# Supplementary note: a minibinder against the methyltransferase RsmD

## The surface covered by the binder

The target is the 16S rRNA (guanine(966)-N(2))-methyltransferase RsmD from a Cloacimonadota bacterium, an enzyme that methylates one guanine of the small-subunit ribosomal RNA. The binder, a 78-residue minibinder, covered a patch with two characters: basic side chains on strand and helix, and a loop rich in nonpolar side chains. All structures and outcomes described here were computed, and none was measured.

Target sequence: MRVIGGIAKNKKLISGYDNVRPTSDRIKETLFNLLGNIKGTYFLDLFAGTGNIGIEAISRGTASVCFVEKSFNLCKTIKENLRLTCFEQKGRVFNKEVNKNLFSFFKNKCFIFDVIFADPPYEKGIVKKIFDIIDFDIVPKDGIFVLQHSVREKVNNKAIREVKIGDTLLSFYERNT

Starting design: MTELERRAEELIALARAEAEAAGGDDPEDPNYQFYAGIAEDVADLLWAYQINPGMTDEEYMEALNRFKQEFEDYKAAN

In silico complex, binder last:
């Protein structure tokens, strides 16, 4: 697995060995094409896995990425991938679950994010709950939330854009004022 | 170096020193855990201020003052 765009293009990343869904280059390319110019933005990578998406964001010019991953071993992998790409100063790894306490944690420490990306485990019911969990106080008015989910997982919130890639949807949402 | 950065670094250093004094060789010691936790919380705030800025300087200073008050209250009680 490698960085496909930006200043670290073609740098190889360490893949997790067990229970980690590979992110396709097609999904990654589509996501960043649709996000457009992310230079200088603050990015939150929820369910970060090996850090593939967040590290791609740094390579394409985000100012910083916060990675949230509940697996201690995957957090170690994210840190090593940050080292391999020389992005240690732009990434911060949080070994935490994605829940309401996480968003309170970020709010209490004055974090703010222009883009939130979430790739939760498919078909585990998390997608239905994600909008009850996200606290938009840590997102500015023009901020974007992106959800990667199965075409079989219905979301009641109305996306401003959806793109289908095989059995995967990328759904984009704006902060409600 | 800004005033916020100076005060944050000072509190991190104080909290780390208290953690070491309380039980630097026992990570399960409750006093160690509290002081190490404060140091980590303030380091996260400092990183947000330096690398992930998006709030006002007043808001960052208010958060720092809350962590400083938590540190002082705990130290006075223990």
């Amino acid at each position: 697995m490698r960085v496909i765009g930006g200043i670290a293009k073609n740098k190889k990343l360490i893949s997790g060995y067990d229970n980690v869904r590979p992110t396709s280059d097609r999904i990654k390319e589509t996501l960043f094409n649709l996000l457009g110019n992310i230079k200088g933005t603050y990015f939150l990578d929820l369910f970060a896995g090996t850090g593939n998406i967040g590290i791609e964001a740094i390579s394409r010019g985000t100012a910083s990425v916060c990675f949230v991953e509940k697996s201690f071993n995957l957090c170690k992998t994210i840190k090593e991938n940050l080292r391999l790409t020389c992005f240690e100063q732009k990434g911060r790894v949080f070994n935490k679950e994605v829940n309401k306490n996480l968003f309170s944690f970020f709010k209490n420490k004055c974090f703010i994010f222009d883009v939130i990306f979430a790739d939760p485990p498919y078909e585990k019911g998390i997608v239905k709950k994600i909008f009850d969990i996200i606290d938009f106080d840590i997102v500015p008015k023009d901020g974007i939330f992106v959800l990667q989910h199965s075409v079989r997982e219905k979301v009641n919130n109305k996306a401003i854009r959806e793109v289908k890639i095989g059995d995967t949807l990328l759904s984009f949402y704006e902060r409600n004022t | 170096m800004t005033e916020l950065e100076r005060r944050a670094e000072e509190l991190i250093a104080l909290a780390r020193a208290e953690a070491e004094a309380a039980g630097g060789d026992d990570p399960e010691d409750p006093n160690y855990q509290f002081y190490a936790g404060i140091a980590e919380d303030v380091a996260d705030l400092l990183w947000a201020y330096q690398i992930n800025p998006g709030m006002t300087d007043e808001e960052y200073m208010e958060a720092l003052n809350r962590f400083k008050q938590e540190f002082e209250d705990y130290k006075a009680a223990n």

On the target, the basic part of the patch included Arg92 and Lys109, and the loop ran from Cys110 to Phe113. Tyr42 and Ser64 lay on neighboring strands. The binder met this surface with its second helix, the loop after it and its third helix. In the starting model, binder Asp41 and Asp44 formed salt bridges with target Lys109, and Asp44 also paired with Arg92. Binder Trp47 lay across Ser64, Cys66, Gly91, Arg92 and Phe111. Binder Asn52 and Pro53 held the strand edge, while Met55 and Tyr60 met Cys110. This design was the first parent.

## Leucine at Ile51, tryptophan at Asn52, isoleucine at Pro53

This variant carried leucine in place of Ile51, tryptophan in place of Asn52 and isoleucine in place of Pro53, at the end of helix 2 and the start of the loop. It was far inferior to the parent by the score, and the parent was kept. In the parent, Asn52 packed against target Tyr42 and hydrogen-bonded to Ser64 and to the backbone of Ile112, while the backbone of Pro53 bonded to Tyr42. The variant was not placed with confidence, so its own contacts cannot be read. Tryptophan is much larger than asparagine and lacks its amide, which may have contributed.

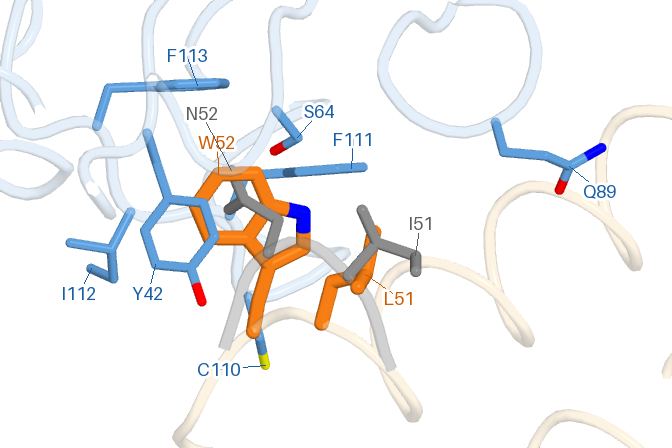
Tryptophan in place of Asn52 and leucine in place of Ile51, near target Tyr42, Ser64 and Ile112; the old side chains are gray, the new ones orange and the target's residues blue. Each close-up shows one of several predicted models, with close polar atoms joined by dashes; the discussion ignores those that don't recur across predictions.

## Mutations at Asp41, Asp44, Trp47 and Gly54

Here glutamate stood in place of Asp41, glutamine in place of Asp44, aspartate in place of Trp47 and tryptophan in place of Gly54. By the score the variant was far inferior, and the parent stayed unchanged. Trp47, on helix 2, had the broadest contact of any binder residue, and Asp44 beside it paired with target Arg92 and Lys109. The model gave no dependable position for the variant. A likely factor is the exchange of a large aromatic side chain for a small charged one at residue 47, although the four mutations cannot be separated.

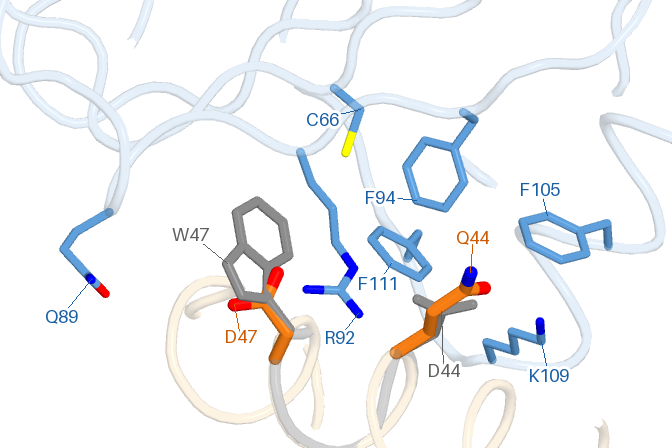
Aspartate in place of Trp47 and glutamine in place of Asp44, laid onto the earlier design's pose, near target Cys66, Arg92, Lys109 and Phe111.

## Mutations at Asp41, Leu45, Ala48 and Asn52

The next variant had tyrosine in place of Asp41, aspartate in place of Leu45, isoleucine in place of Ala48 and leucine in place of Asn52. The parent remained in place, since the variant was far inferior by the score. In the parent, Asp41 formed a salt bridge with target Lys109, Leu45 packed on Lys109 and Cys110, Ala48 sat against Phe111, and Asn52 supplied hydrogen bonds. No reliable pose emerged with the four changes. Leucine cannot form the side-chain hydrogen bonds of Asn52, which may explain part of the loss.

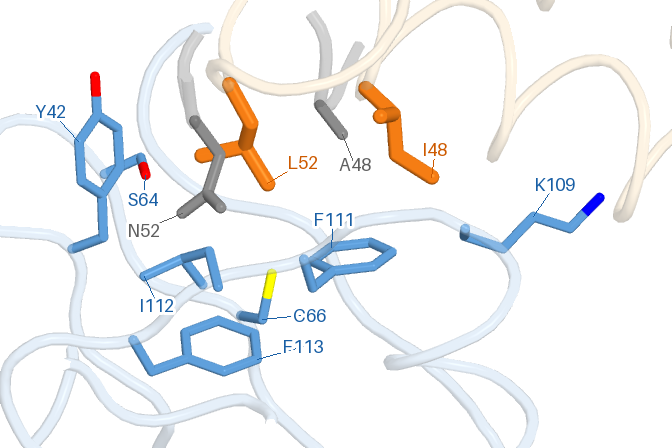
Leucine in place of Asn52 and isoleucine in place of Ala48, near target Tyr42, Ser64, Phe111 and Ile112.

## Lysine at Met55

A single mutation, lysine in place of Met55, was tested in the loop between helices 2 and 3. The variant was superior to the parent by the score and became the new parent. Met55 had packed against target Cys110; Lys55 kept that contact and added one with Ile112. Lysine's long hydrocarbon chain can lie against nonpolar neighbors while its charged end stays in water, which probably suits this exposed loop. Because nothing else changed, the gain belongs to this mutation.

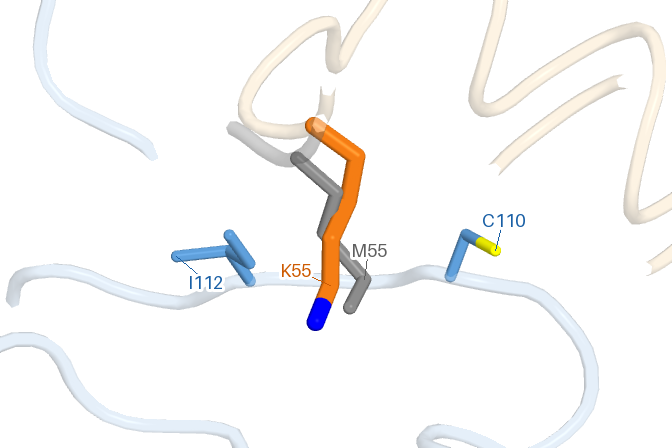
Lysine in place of Met55, near target Cys110 and Ile112.

## Phenylalanine at Leu45

Phenylalanine in place of Leu45, on helix 2, was also tested alone. It made the variant far inferior to the Lys55 parent by the score, so that parent was retained. Leu45 had touched both Lys109 and Cys110 of the target, whereas Phe45 kept only Lys109. Contacts elsewhere went too: binder Asp44 lost its salt bridge with Lys109 and its packing on Phe111, and binder Phe67 no longer packed on Lys109. The bulkier ring probably did not fit without disturbing its neighbors.

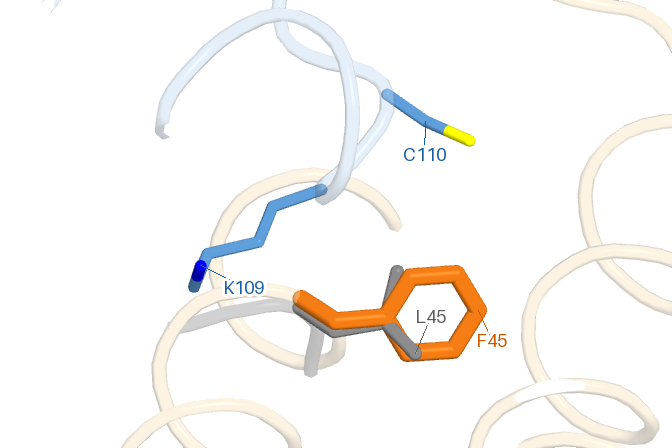
Phenylalanine in place of Leu45, near target Lys109 and Cys110.

## Mutations at Ala43, Gly54, Arg66 and Phe67

This variant combined leucine in place of Ala43, arginine in place of Gly54, and glutamine in place of both Arg66 and Phe67. It scored as far inferior, leaving the parent as it was. Of the four original residues, only Phe67, on helix 3, made a substantial contact, packing on target Lys109; Ala43, Gly54 and Arg66 were at the margins. The variant's placement was too uncertain to interpret. Losing the aromatic ring of Phe67 is one plausible cause among several.

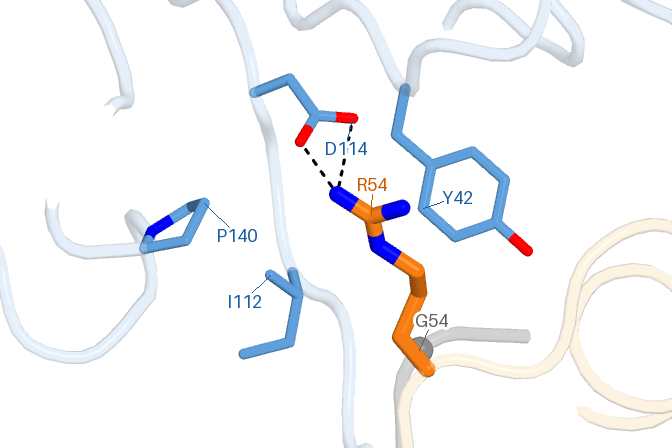
Arginine in place of Gly54, near target Tyr42, Ile112, Asp114 and Pro140.

## Mutations at Asp41, Leu45, Ala48 and Arg66

Tyrosine replaced Asp41, glutamine replaced Leu45, methionine replaced Ala48 and serine replaced Arg66. The result was far inferior by the score, and the parent carried on. Three of these residues lined helix 2, where Asp41 and Leu45 met target Lys109 and Ala48 met Phe111; Arg66, on helix 3, had a slight contact with Asn108. The model found no trustworthy arrangement for the variant. Tyrosine lacks the negative charge with which Asp41 paired with Lys109, a probable but unisolated contribution.

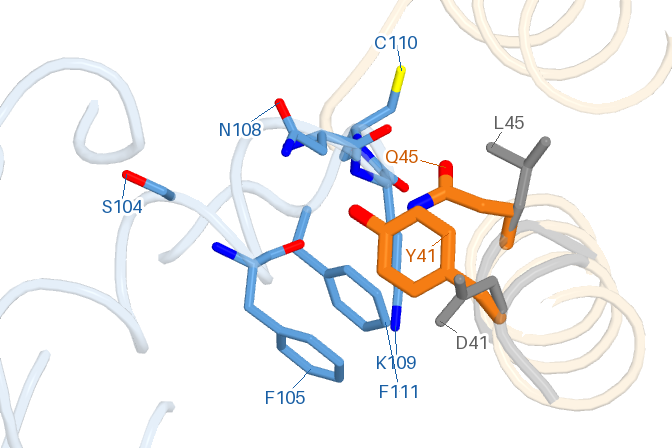
Tyrosine in place of Asp41 and glutamine in place of Leu45, laid onto the earlier design's pose, near target Asn108, Lys109 and Cys110.

## Mutations at Leu45, Ala48, Ile51 and Glu59

Phenylalanine in place of Leu45 returned here with proline in place of Ala48, valine in place of Ile51 and isoleucine in place of Glu59. The variant was far inferior to the parent by the score and was not adopted. Ala48 had packed on target Phe111, while Ile51 and Glu59 had only light contacts. Confidence in the pose was lost. Phenylalanine at residue 45 had already been harmful alone, and proline, which tends to break helices, may have added to the damage.

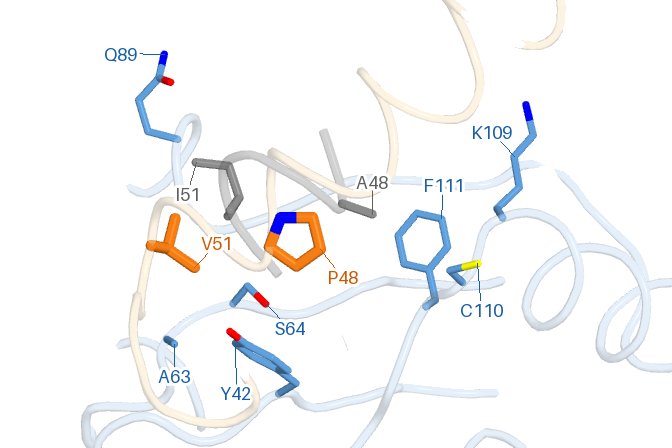
Valine in place of Ile51 and proline in place of Ala48, near target Tyr42, Ser64, Gln89 and Phe111.

## Mutations at Pro53, Lys55 and Ala63

In this variant serine took the place of Pro53, isoleucine the place of Lys55 and lysine the place of Ala63. Once more the score was far inferior, and the parent kept Lys55. Pro53 had packed on target Tyr42 and bonded to it through its backbone, Lys55 had lain against Cys110 and Ile112, and Ala63, on helix 3, had brushed Asn108 and Cys110. The variant had no well-defined pose. Lysine is far larger than alanine, so crowding at residue 63 is possible, but the contacts do not single out a cause.

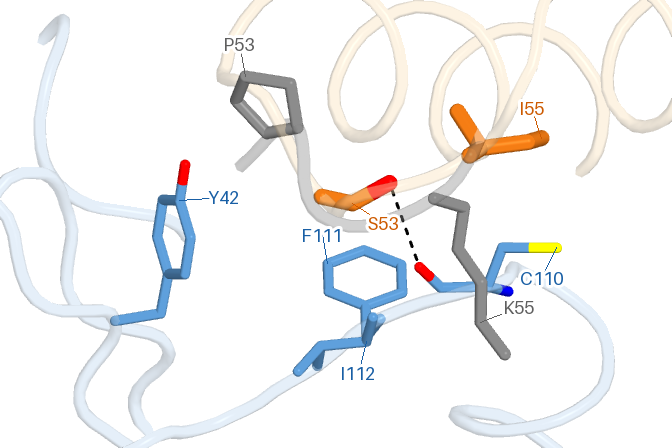
Serine in place of Pro53 and isoleucine in place of Lys55, near target Tyr42, Cys110 and Ile112.

## Mutations at Ala43, Leu45, Trp47 and Pro53

Four mutations were joined: glutamate in place of Ala43, phenylalanine in place of Leu45, methionine in place of Trp47 and threonine in place of Pro53. The variant proved far inferior by the score, so the parent stood. Trp47 had spanned the strand residues and Phe111 of the target, and Pro53 had held Tyr42. No pose could be assigned with confidence. Methionine is nonpolar but lacks tryptophan's broad aromatic surface, and the phenylalanine was already known to be harmful alone; either may have mattered.

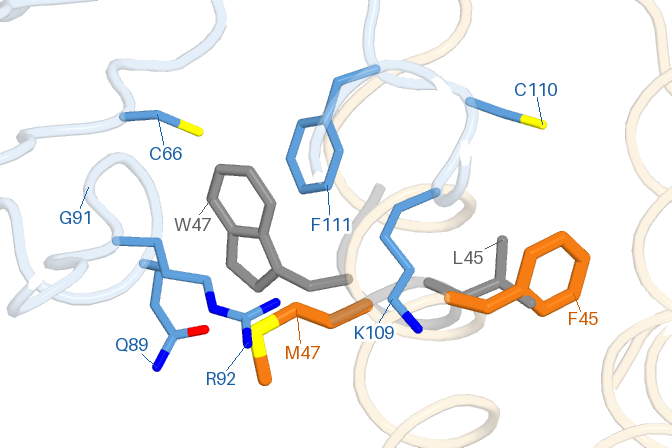
Methionine in place of Trp47 and phenylalanine in place of Leu45, near target Cys66, Arg92, Lys109 and Phe111.

## Mutations at Ile51, Lys55, Ala63 and Phe67

Methionine stood in place of Ile51, asparagine in place of Lys55, and proline in place of both Ala63 and Phe67. By the score this variant was far inferior, and the parent was unchanged. Lys55 had packed on target Cys110 and Ile112, and Phe67 on Lys109. The binder could not be positioned reliably. Two prolines within helix 3 probably disturbed the helix itself, although the other mutations may also have contributed.

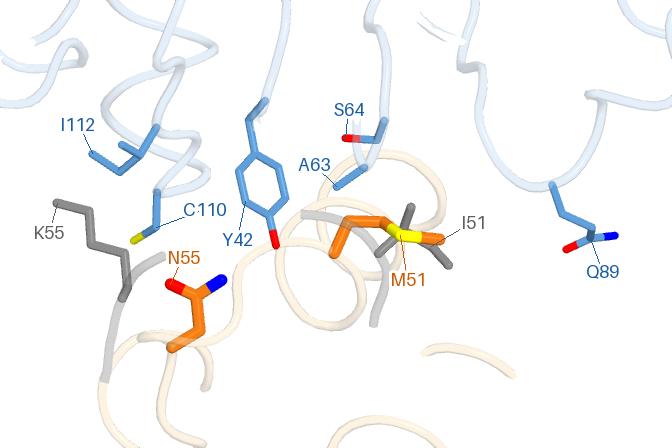
Methionine in place of Ile51 and asparagine in place of Lys55, near target Ser64, Gln89, Cys110 and Ile112.

## Mutations at Asp41, Ile51 and Glu59

This variant held glutamate in place of Asp41, valine in place of Ile51 and isoleucine in place of Glu59. It was far inferior to the parent by the score and was set aside. Asp41 had paired with target Lys109; Ile51 had lightly touched the strand residues, and Glu59 had lightly touched Cys110. The pose was again uncertain. Glutamate preserves the negative charge at residue 41, so charge loss there cannot be the reason, and the contacts leave the result unexplained.

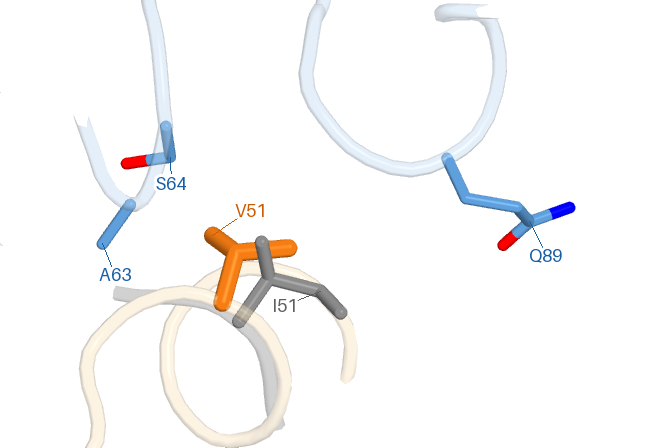
Valine in place of Ile51, near target Ala63, Ser64 and Gln89.

## Leucine at Ala63

Only one residue changed: leucine in place of Ala63, on helix 3. The variant was far inferior by the score, and the parent was kept. Ala63 had made only slight contact with target Asn108 and Cys110, yet its replacement cost the model its confident pose. Leucine is larger, and the likeliest reading is that this close-packed spot had no room for it.

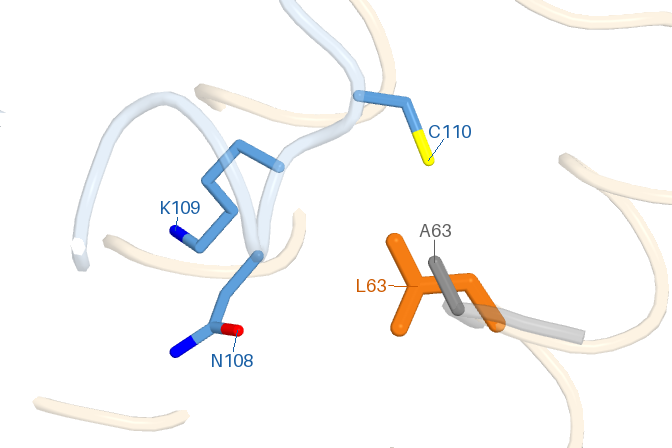
Leucine in place of Ala63, near target Asn108, Lys109 and Cys110.

## Mutations at Ile51, Asp57 and Glu59

The mutations were histidine in place of Ile51, glutamate in place of Asp57 and aspartate in place of Glu59. Together they were superior to the parent by the score, and the variant became the new parent. His51 gained a hydrogen bond from its backbone to target Ser64 and another from its side chain to the backbone of Gln89, where Ile51 had made only light contacts. Binder Asn52 gained packing on Phe111 but lost its bond to Ser64; Pro53 lost its backbone bond to Tyr42, and Asp44 its salt bridge with Lys109. A polar side chain probably suited this polar edge better, though the three mutations were not separated. Residues 57 and 59 stayed acidic and had little or no contact.

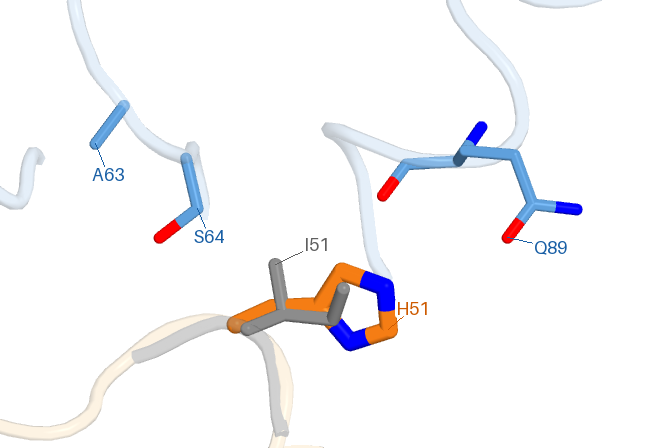
Histidine in place of Ile51, near target Ala63, Ser64 and Gln89.

## Mutations at Leu4, Ala43, Leu45 and Glu62

The variant carried phenylalanine in place of Leu4, glutamate in place of Ala43, valine in place of Leu45 and aspartate in place of Glu62. It was superior by the score and replaced the parent. Val45 kept the packing on target Lys109 but gave up Cys110, and Asp44 regained its salt bridge with Lys109. Glu43 touched Arg92 only lightly, as Ala43 had; its negative charge may have helped near that basic residue. Residues 4 and 62 had no lasting target contact before or after, and the gain cannot be assigned to any one mutation.

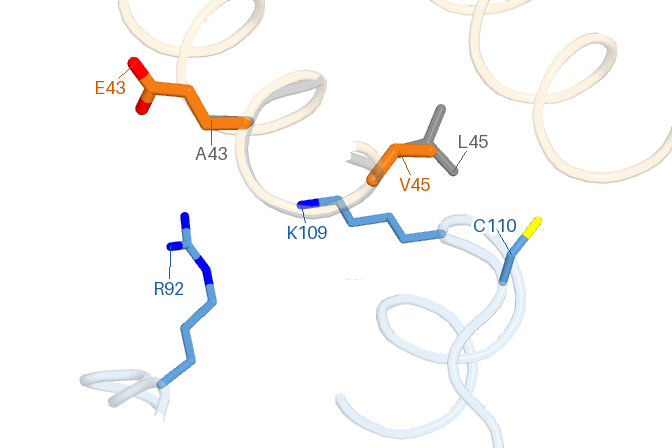
Valine in place of Leu45 and glutamate in place of Ala43, near target Arg92, Lys109 and Cys110.

## The final design

That last variant was the best overall, far superior to the starting design by the score, with a confidently predicted interface.

Final design: MTEFERRAEELIALARAEAEAAGGDDPEDPNYQFYAGIAEDVEDVLWAYQHNPGKTEEDYMDALNRFKQEFEDYKAAN

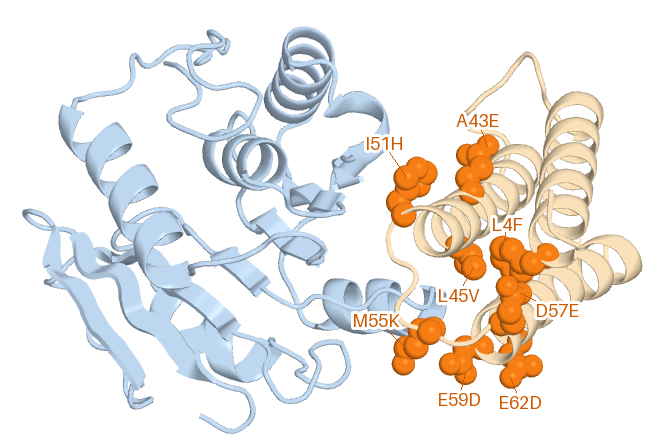
The whole final complex, with the target in pale blue, the binder in pale orange and the side chains that differ from the starting design as orange spheres.

## What this target wants from a binder

The predictions favor a binder that answers the two characters of this surface separately. Toward target Arg92 and Lys109, helix 2 should present acidic side chains. Asp41 and Asp44 filled that role in the final model, and every variant that changed either was far inferior, though always alongside other mutations. Glutamate at residue 43 was compatible with a better design, but it also appeared in a poor one.

At the center, Trp47 and the small Ala48 should be kept: no combination replacing either succeeded. Residue 45 favors a modest aliphatic side chain. Leucine and valine both served, whereas phenylalanine was harmful alone. Losing contact with Cys110 cannot explain that harm, because valine lost it too.

At the strand edge, histidine at residue 51 was the only replacement found in an improved design; leucine, valine and methionine appeared only in poor combinations. Asn52 and Pro53 are best retained, with the same caution about grouped mutations. Lysine at residue 55 has the clearest support, having been tested alone, and it packed on Cys110 in the final model.

On helix 3, Tyr60 and Phe67 supplied aromatic contacts to Cys110 and Lys109, and Arg66 a hydrogen bond to the backbone of Asn108. Tyr60 was never varied. Residue 63 should stay small, since leucine there was damaging by itself. The predictions also advise against adding bulk where the fit is already close, and against placing proline within the contacting helices, although proline was tested only in combinations.